Biochemist: The target is a DUF1579 domain-containing protein from Actinomycetes: MGHRLALMSDFEFLTGDWIVANRLLVHRLAGGEEEWRELDATAHCHTVFEGGANFDEIVFADGSRGCTLRLFDPATGLWSLYWSNNATGRLFPPVTGRFADGVGVFEGEEEHEGRLVKVRYIWSRVDTGTPRWEQAYSGDGGATWERNWVMDFRRP

The starting design is a 74-residue minibinder: SLDEAIDIFLRQLLREVREQSARSGDDDGRRDAAQIQRAANDFRSSMSSMSDEEKIQKFIEIAQAYQAYRRRFR

Backbone model:
């Protein structure tokens, strides 16, 4: 119980500046052979003093930009993560979840090519100085997951 | 920039609040929506004169108010 209430600092590792190596699956939920592309980015994350909120901007080498707002809810012990970008942003609904044993798992729903799919974010390696974020989609209600985006972070 | 990123979120937040308020018809919901709208628009008007720390603090306050508003419609 007290352990969960102390978890407002879960995202303190992310504070500051990052160089981000992105790998993106080109054809998502399409079957067939997988093709991945690489895209460099930089990011900066601001945290509120007590850790219960943070906000970042990521700027990709192709000129696109994304923002994530992360809010901790002490009543539920869950984080809500709101993503948007400057092209087709989806701010609502957020993905929600928590950290356990150094791994954060967050789930929600997203529109993909006109249909609703399940989306999952995973944060890992958060105590190493080189954290990783991964996104996966499920087109079958969460029975199977296809990872489609990996971000590897390092300090400049 | 930080200002651009915050503005993207505030514009989307204001759109969501306006749409929910129009569907609701609820007097308490309209009051809460109006308070969020006022705070967000006032912040957008003054943001350029604030330090980055002040901007982030104010932005998070508004976002938390929105999250609380949103819960009443779940």

What is the site like?

Structural biologist: It is a surface of strands and adjoining loops, with hydrophobic side chains among polar and charged ones. Every structure and outcome here is a model's prediction, with no experiment behind it.

Biochemist: Do the binder mutations E4L, F59S and A63D tend to improve or spoil binding?

Structural biologist: They are predicted to spoil it. Originally, E4 forms a salt bridge with target R65, F59 rests on target F55 and L69, and A63 grazes target L69. The variant has no reliable pose, but removing a ring and adding charge beside hydrophobic residues probably hurts.

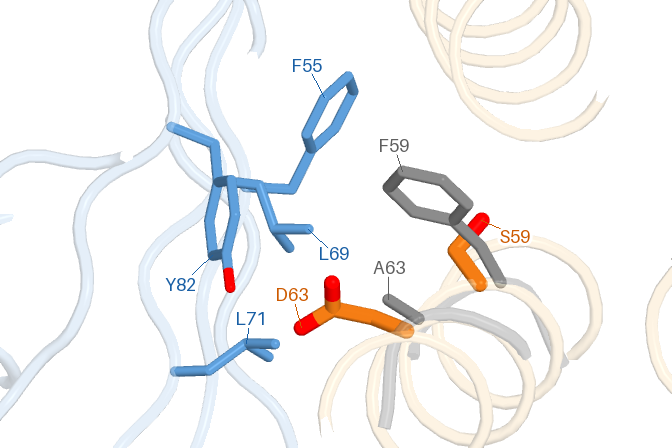
A63D and F59S are overlaid on the earlier pose near target F55, L69, L71 and Y82, with old side chains gray, new ones orange and target residues blue. Each close-up shows one of several predicted models, with close polar atoms joined by dashes; a bond that most other predictions lack is treated as absent in the text.

Biochemist: Is E4W with I56T and I60W a gain-of-binding variant?

Structural biologist: No, it loses predicted binding. Binder I56 normally meets target H46 and V48, and I60 meets target A53, L69 and L71. Threonine may be too polar or tryptophan too bulky, though the new placement is uncertain.

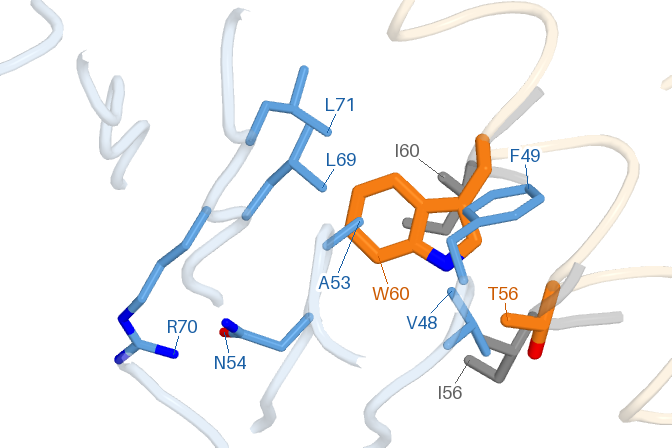
I60W and I56T are shown with target V48, F49, A53, L69 and L71.

Biochemist: What is the effect of E16L and Q57A?

Structural biologist: Negative, in the model. Binder E16 lies against target F92 and Q57 skims target F49. Without a dependable new pose, the contacts don't explain the loss.

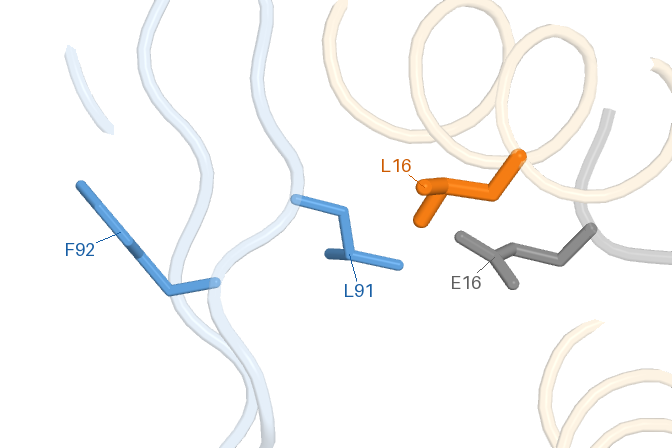
E16L appears beside target L91 and F92.

Biochemist: True or false: L13D with Q57R favors binding.

Structural biologist: False; it should disfavor binding, by prediction. Binder L13 lightly touches target L91 and F92, and Q57 borders target F49. The variant cannot be placed confidently, but aspartate may suit its oily neighbors poorly. The starting design remains the baseline.

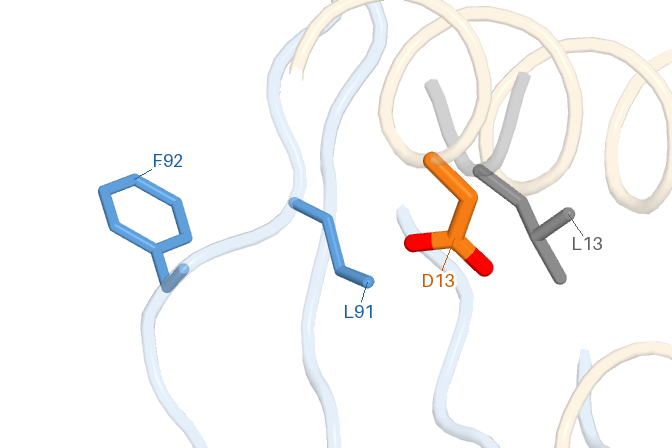
L13D is drawn with target L91 and F92.

Biochemist: Do L13M and I60V improve or spoil binding?

Structural biologist: They improve predicted binding and enter the baseline. Binder M13 brushes target L69 and L91 instead of L91 and F92. The smaller V60 keeps target A53 and trades L69 and L71 for V48. The fit may be easier, although binder E4 loses its salt bridge.

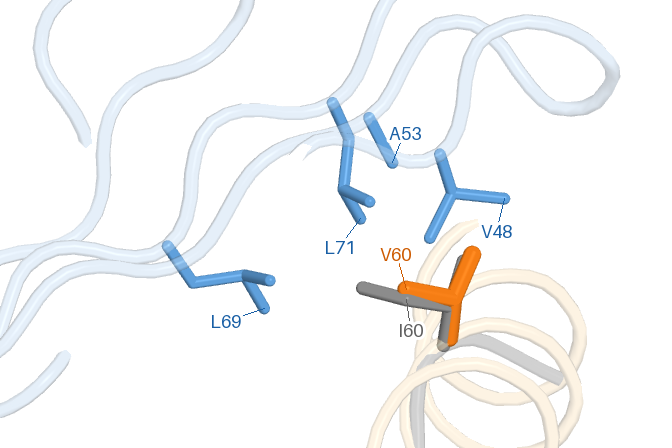
I60V is shown among target V48, A53, L69 and L71.

Biochemist: Do F9M, F59P and V60N make a gain-of-binding variant?

Structural biologist: No, the predicted loss is large, with no trustworthy pose. Binder F9 spans target F55, C67, L69, Y82, S84 and L91, while F59 and V60 cover adjoining hydrophobic surface. This step removes both rings, adds polarity and puts proline in helix 3, any of which could hurt.

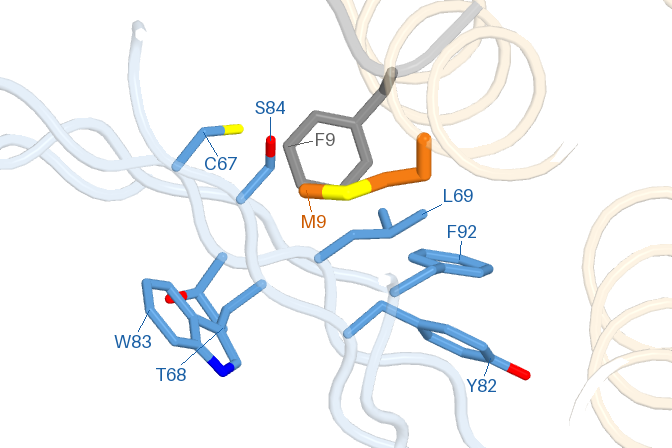
F9M appears with target C67, L69, Y82 and S84.

Biochemist: What is the effect of Q12N, Q57E and R72A?

Structural biologist: Strongly positive in the prediction, giving a new baseline. Binder Q12 hydrogen-bonds to the backbone of target G89. The shorter N12 instead bonds to target S84 and the N85 backbone, nestling against G89, R90 and L91. Binder E57 settles on target F49, where Q57 only grazed V48, and position 72 makes no steady contact either way. Binder E4 also regains its salt bridge.

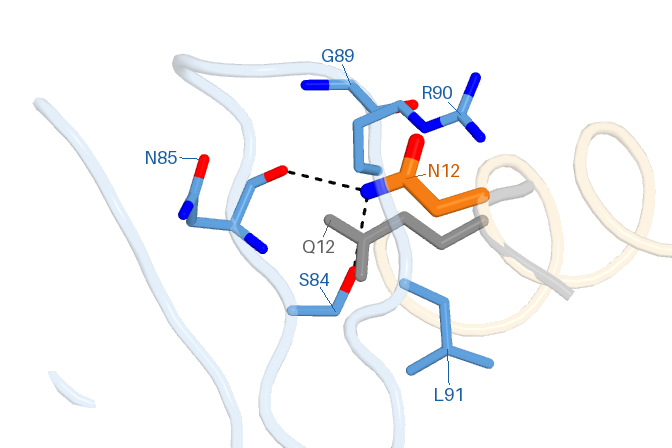
Q12N is shown near target S84, N85, G89 and L91, with the old binder overlaid on the new pose.

Biochemist: True or false: N12Q with E19R favors binding over the baseline.

Structural biologist: False; computed binding falls sharply. Binder Q12 returns to target G89, giving up the bonds to S84 and N85, and R19 loses E19's salt bridge to target R90. That supports asparagine at 12, although neither step isolates it.

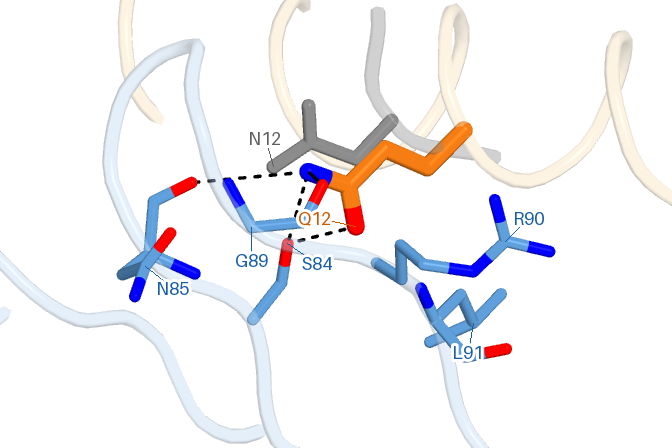
N12Q is drawn with target S84, N85, G89 and R90.

Biochemist: Do F9Y, Y66H and R71V tend to help or spoil binding?

Structural biologist: They spoil it badly in the model. Binder Y9 loses target F55, H66 retains little of the tyrosine's contact with target L91, and V71 drops the salt bridge to target D73. A hydroxyl at 9 may be awkward to bury, but the blame could be shared.

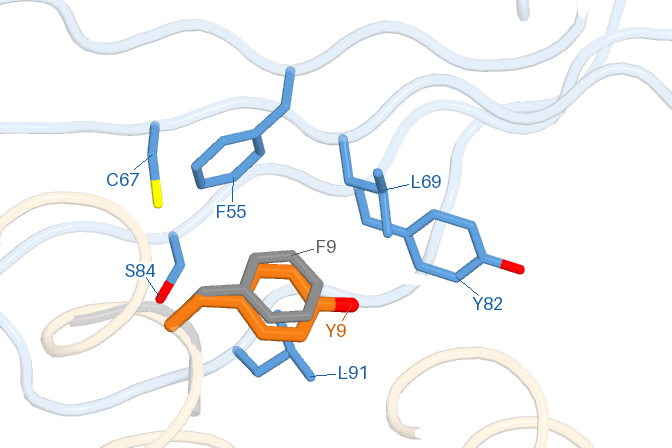
F9Y appears among target F55, C67, L69, Y82 and L91.

Biochemist: Should I8M, D52S and I56V count as a gain?

Structural biologist: Yes, they gain predicted binding and are carried forward. Binder M8 keeps target C67, N85 and N86 and exchanges R65 for G66, perhaps because its flexible chain follows the surface better. V56 retains target H46 and V48, and binder position 52 stays off the interface.

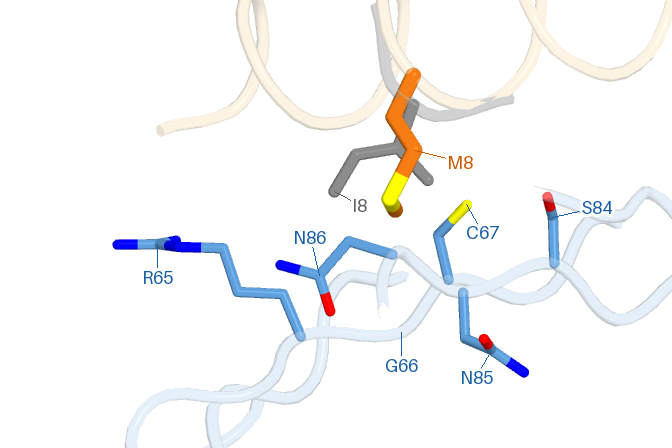
I8M is shown with target R65, G66, C67, N85 and N86.

Biochemist: What do D32M, S49E and R70Y do to binding?

Structural biologist: Neutral, as modelled, so the baseline stays. Binder positions 32 and 49, on helix 2, make no lasting target contact, and Y70 leans on target P94 as arginine does.

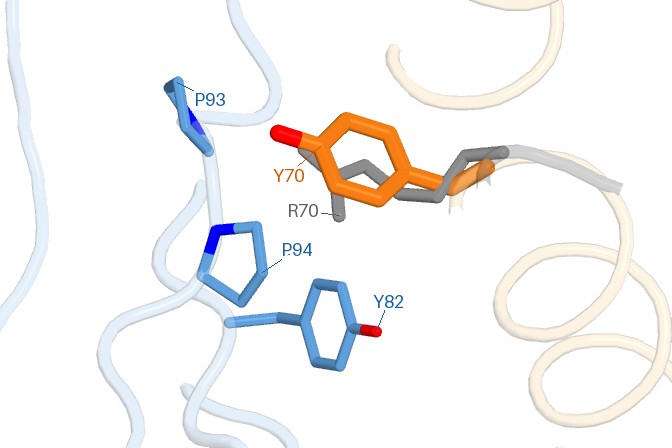
R70Y is drawn near target Y82, P93 and P94.

Biochemist: True or false: the binder mutations E16S, E57Q and Y66H favor binding.

Structural biologist: False; a large loss is predicted. S16 loses faint contacts with target R90 and L91, Q57 keeps target F49 but releases V48, and H66 again loosens from target L91. Y66H appears in both this and an earlier large loss, making it suspect, though never isolated.

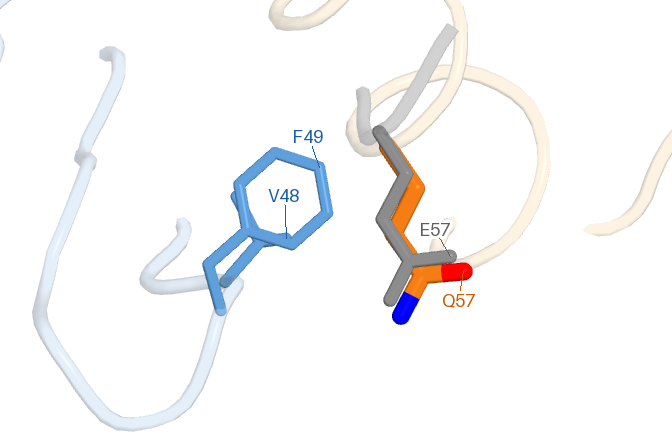
Binder E57Q appears beside target V48 and F49.

Biochemist: Do E53D and Q64K improve or spoil things?

Structural biologist: They are expected to spoil binding. The shorter D53 loses a slight touch on target V48, and K64 only skims target L71, where glutamine packs. Binder Q67 also loses its hydrogen bond to target S80.

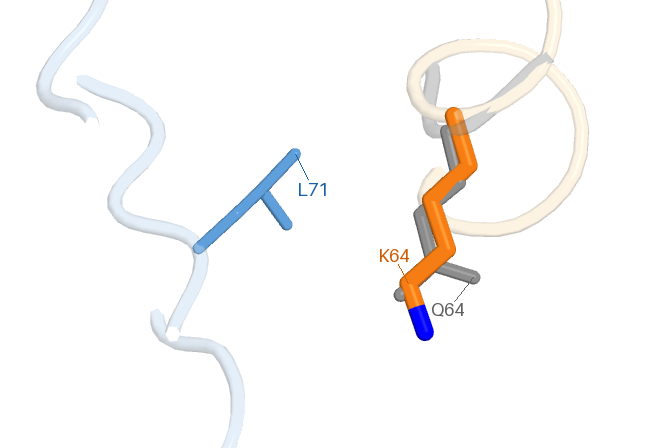
Q64K is shown beside target L71.

Biochemist: Is M47I with E53D a gain-of-binding variant?

Structural biologist: No, modelled binding drops. Binder position 47 has no steady target contact before or after, and D53 again falls short of target V48. That small change hardly explains the result.

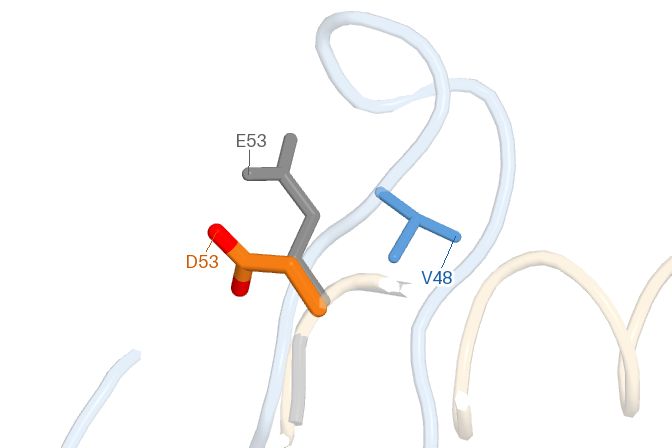
E53D is drawn with target V48.

Biochemist: What is the effect of L2M, E53H and F59M?

Structural biologist: Neutral by prediction, leaving the baseline unchanged. Binder M2 and M59 both keep target F55 but lose H46 and L69, respectively. H53 hydrogen-bonds to target H46 and sits more fully on V48, possibly compensating.

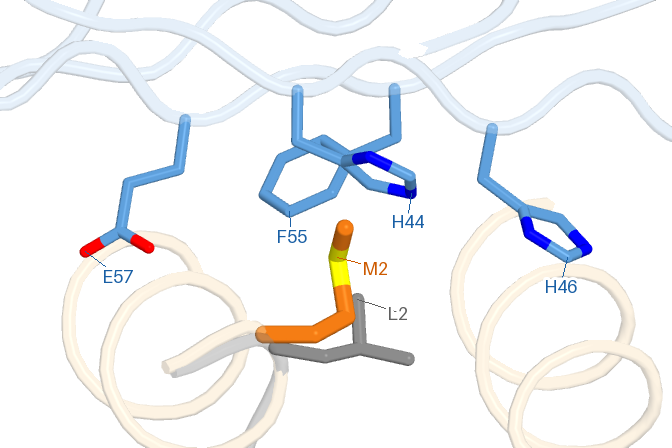
L2M appears with target H44, H46, F55 and E57.

Biochemist: True or false: L2S with F59H favors binding.

Structural biologist: False; it is predicted to disfavor binding. Binder S2 gives up target H46 and F55 and merely grazes target E57, while H59 still meets target F55 and L69. More polar side chains probably cover this patch less well.

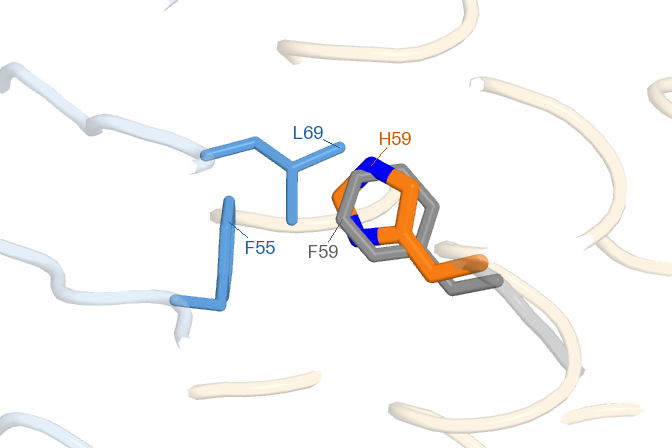
F59H is shown with target F55 and L69.

Biochemist: Do M8I, E16L and E53F tend to improve or spoil binding?

Structural biologist: They spoil predicted binding severely, leaving no reliable pose. In the baseline, M8 lies along target G66, C67, N85 and N86, while both glutamates touch the target only lightly. Undoing M8 or repeating E16L may be responsible, but the contacts cannot settle it.

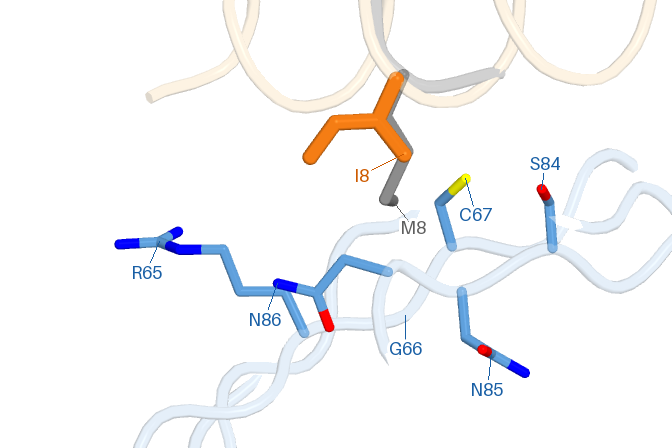
M8I is overlaid on the earlier pose near target G66, C67, N85 and N86.

Biochemist: Which design is best overall?

Structural biologist: The one carrying I8M, Q12N, L13M, D52S, I56V, Q57E, I60V and R72A, which has a confidently modelled interface and far better predicted binding than the start: SLDEAIDMFLRNMLREVREQSARSGDDDGRRDAAQIQRAANDFRSSMSSMSSEEKVEKFVEIAQAYQAYRRAFR

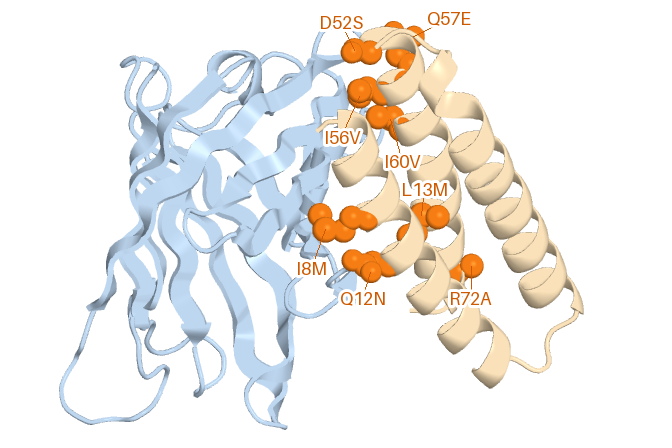
The final complex shows the target in pale blue and the binder in pale orange, with side chains changed from the start as orange spheres.

Biochemist: So what does this target want from a binder?

Structural biologist: The predictions favor a hydrophobic face built from helices 1 and 3, though grouped mutations leave individual credit uncertain. Binder F9 and F59 cover target F55 and L69, L2 meets target H46 and F55, and flexible M8 lies by target C67. Small valines suit binder positions 56 and 60, and Y66 rests on target L91.

Around that face, they favor binder N12 bonding to target S84, E57 against target V48 and F49, Q64 against target L71, Q67 bonding to target S80, and R71 pairing with target D73. They argue against polar or charged replacements in the hydrophobic face, proline in helix 3, tryptophan at 60, glutamine at 12, leucine at 16, aspartate at 53 and histidine at 66.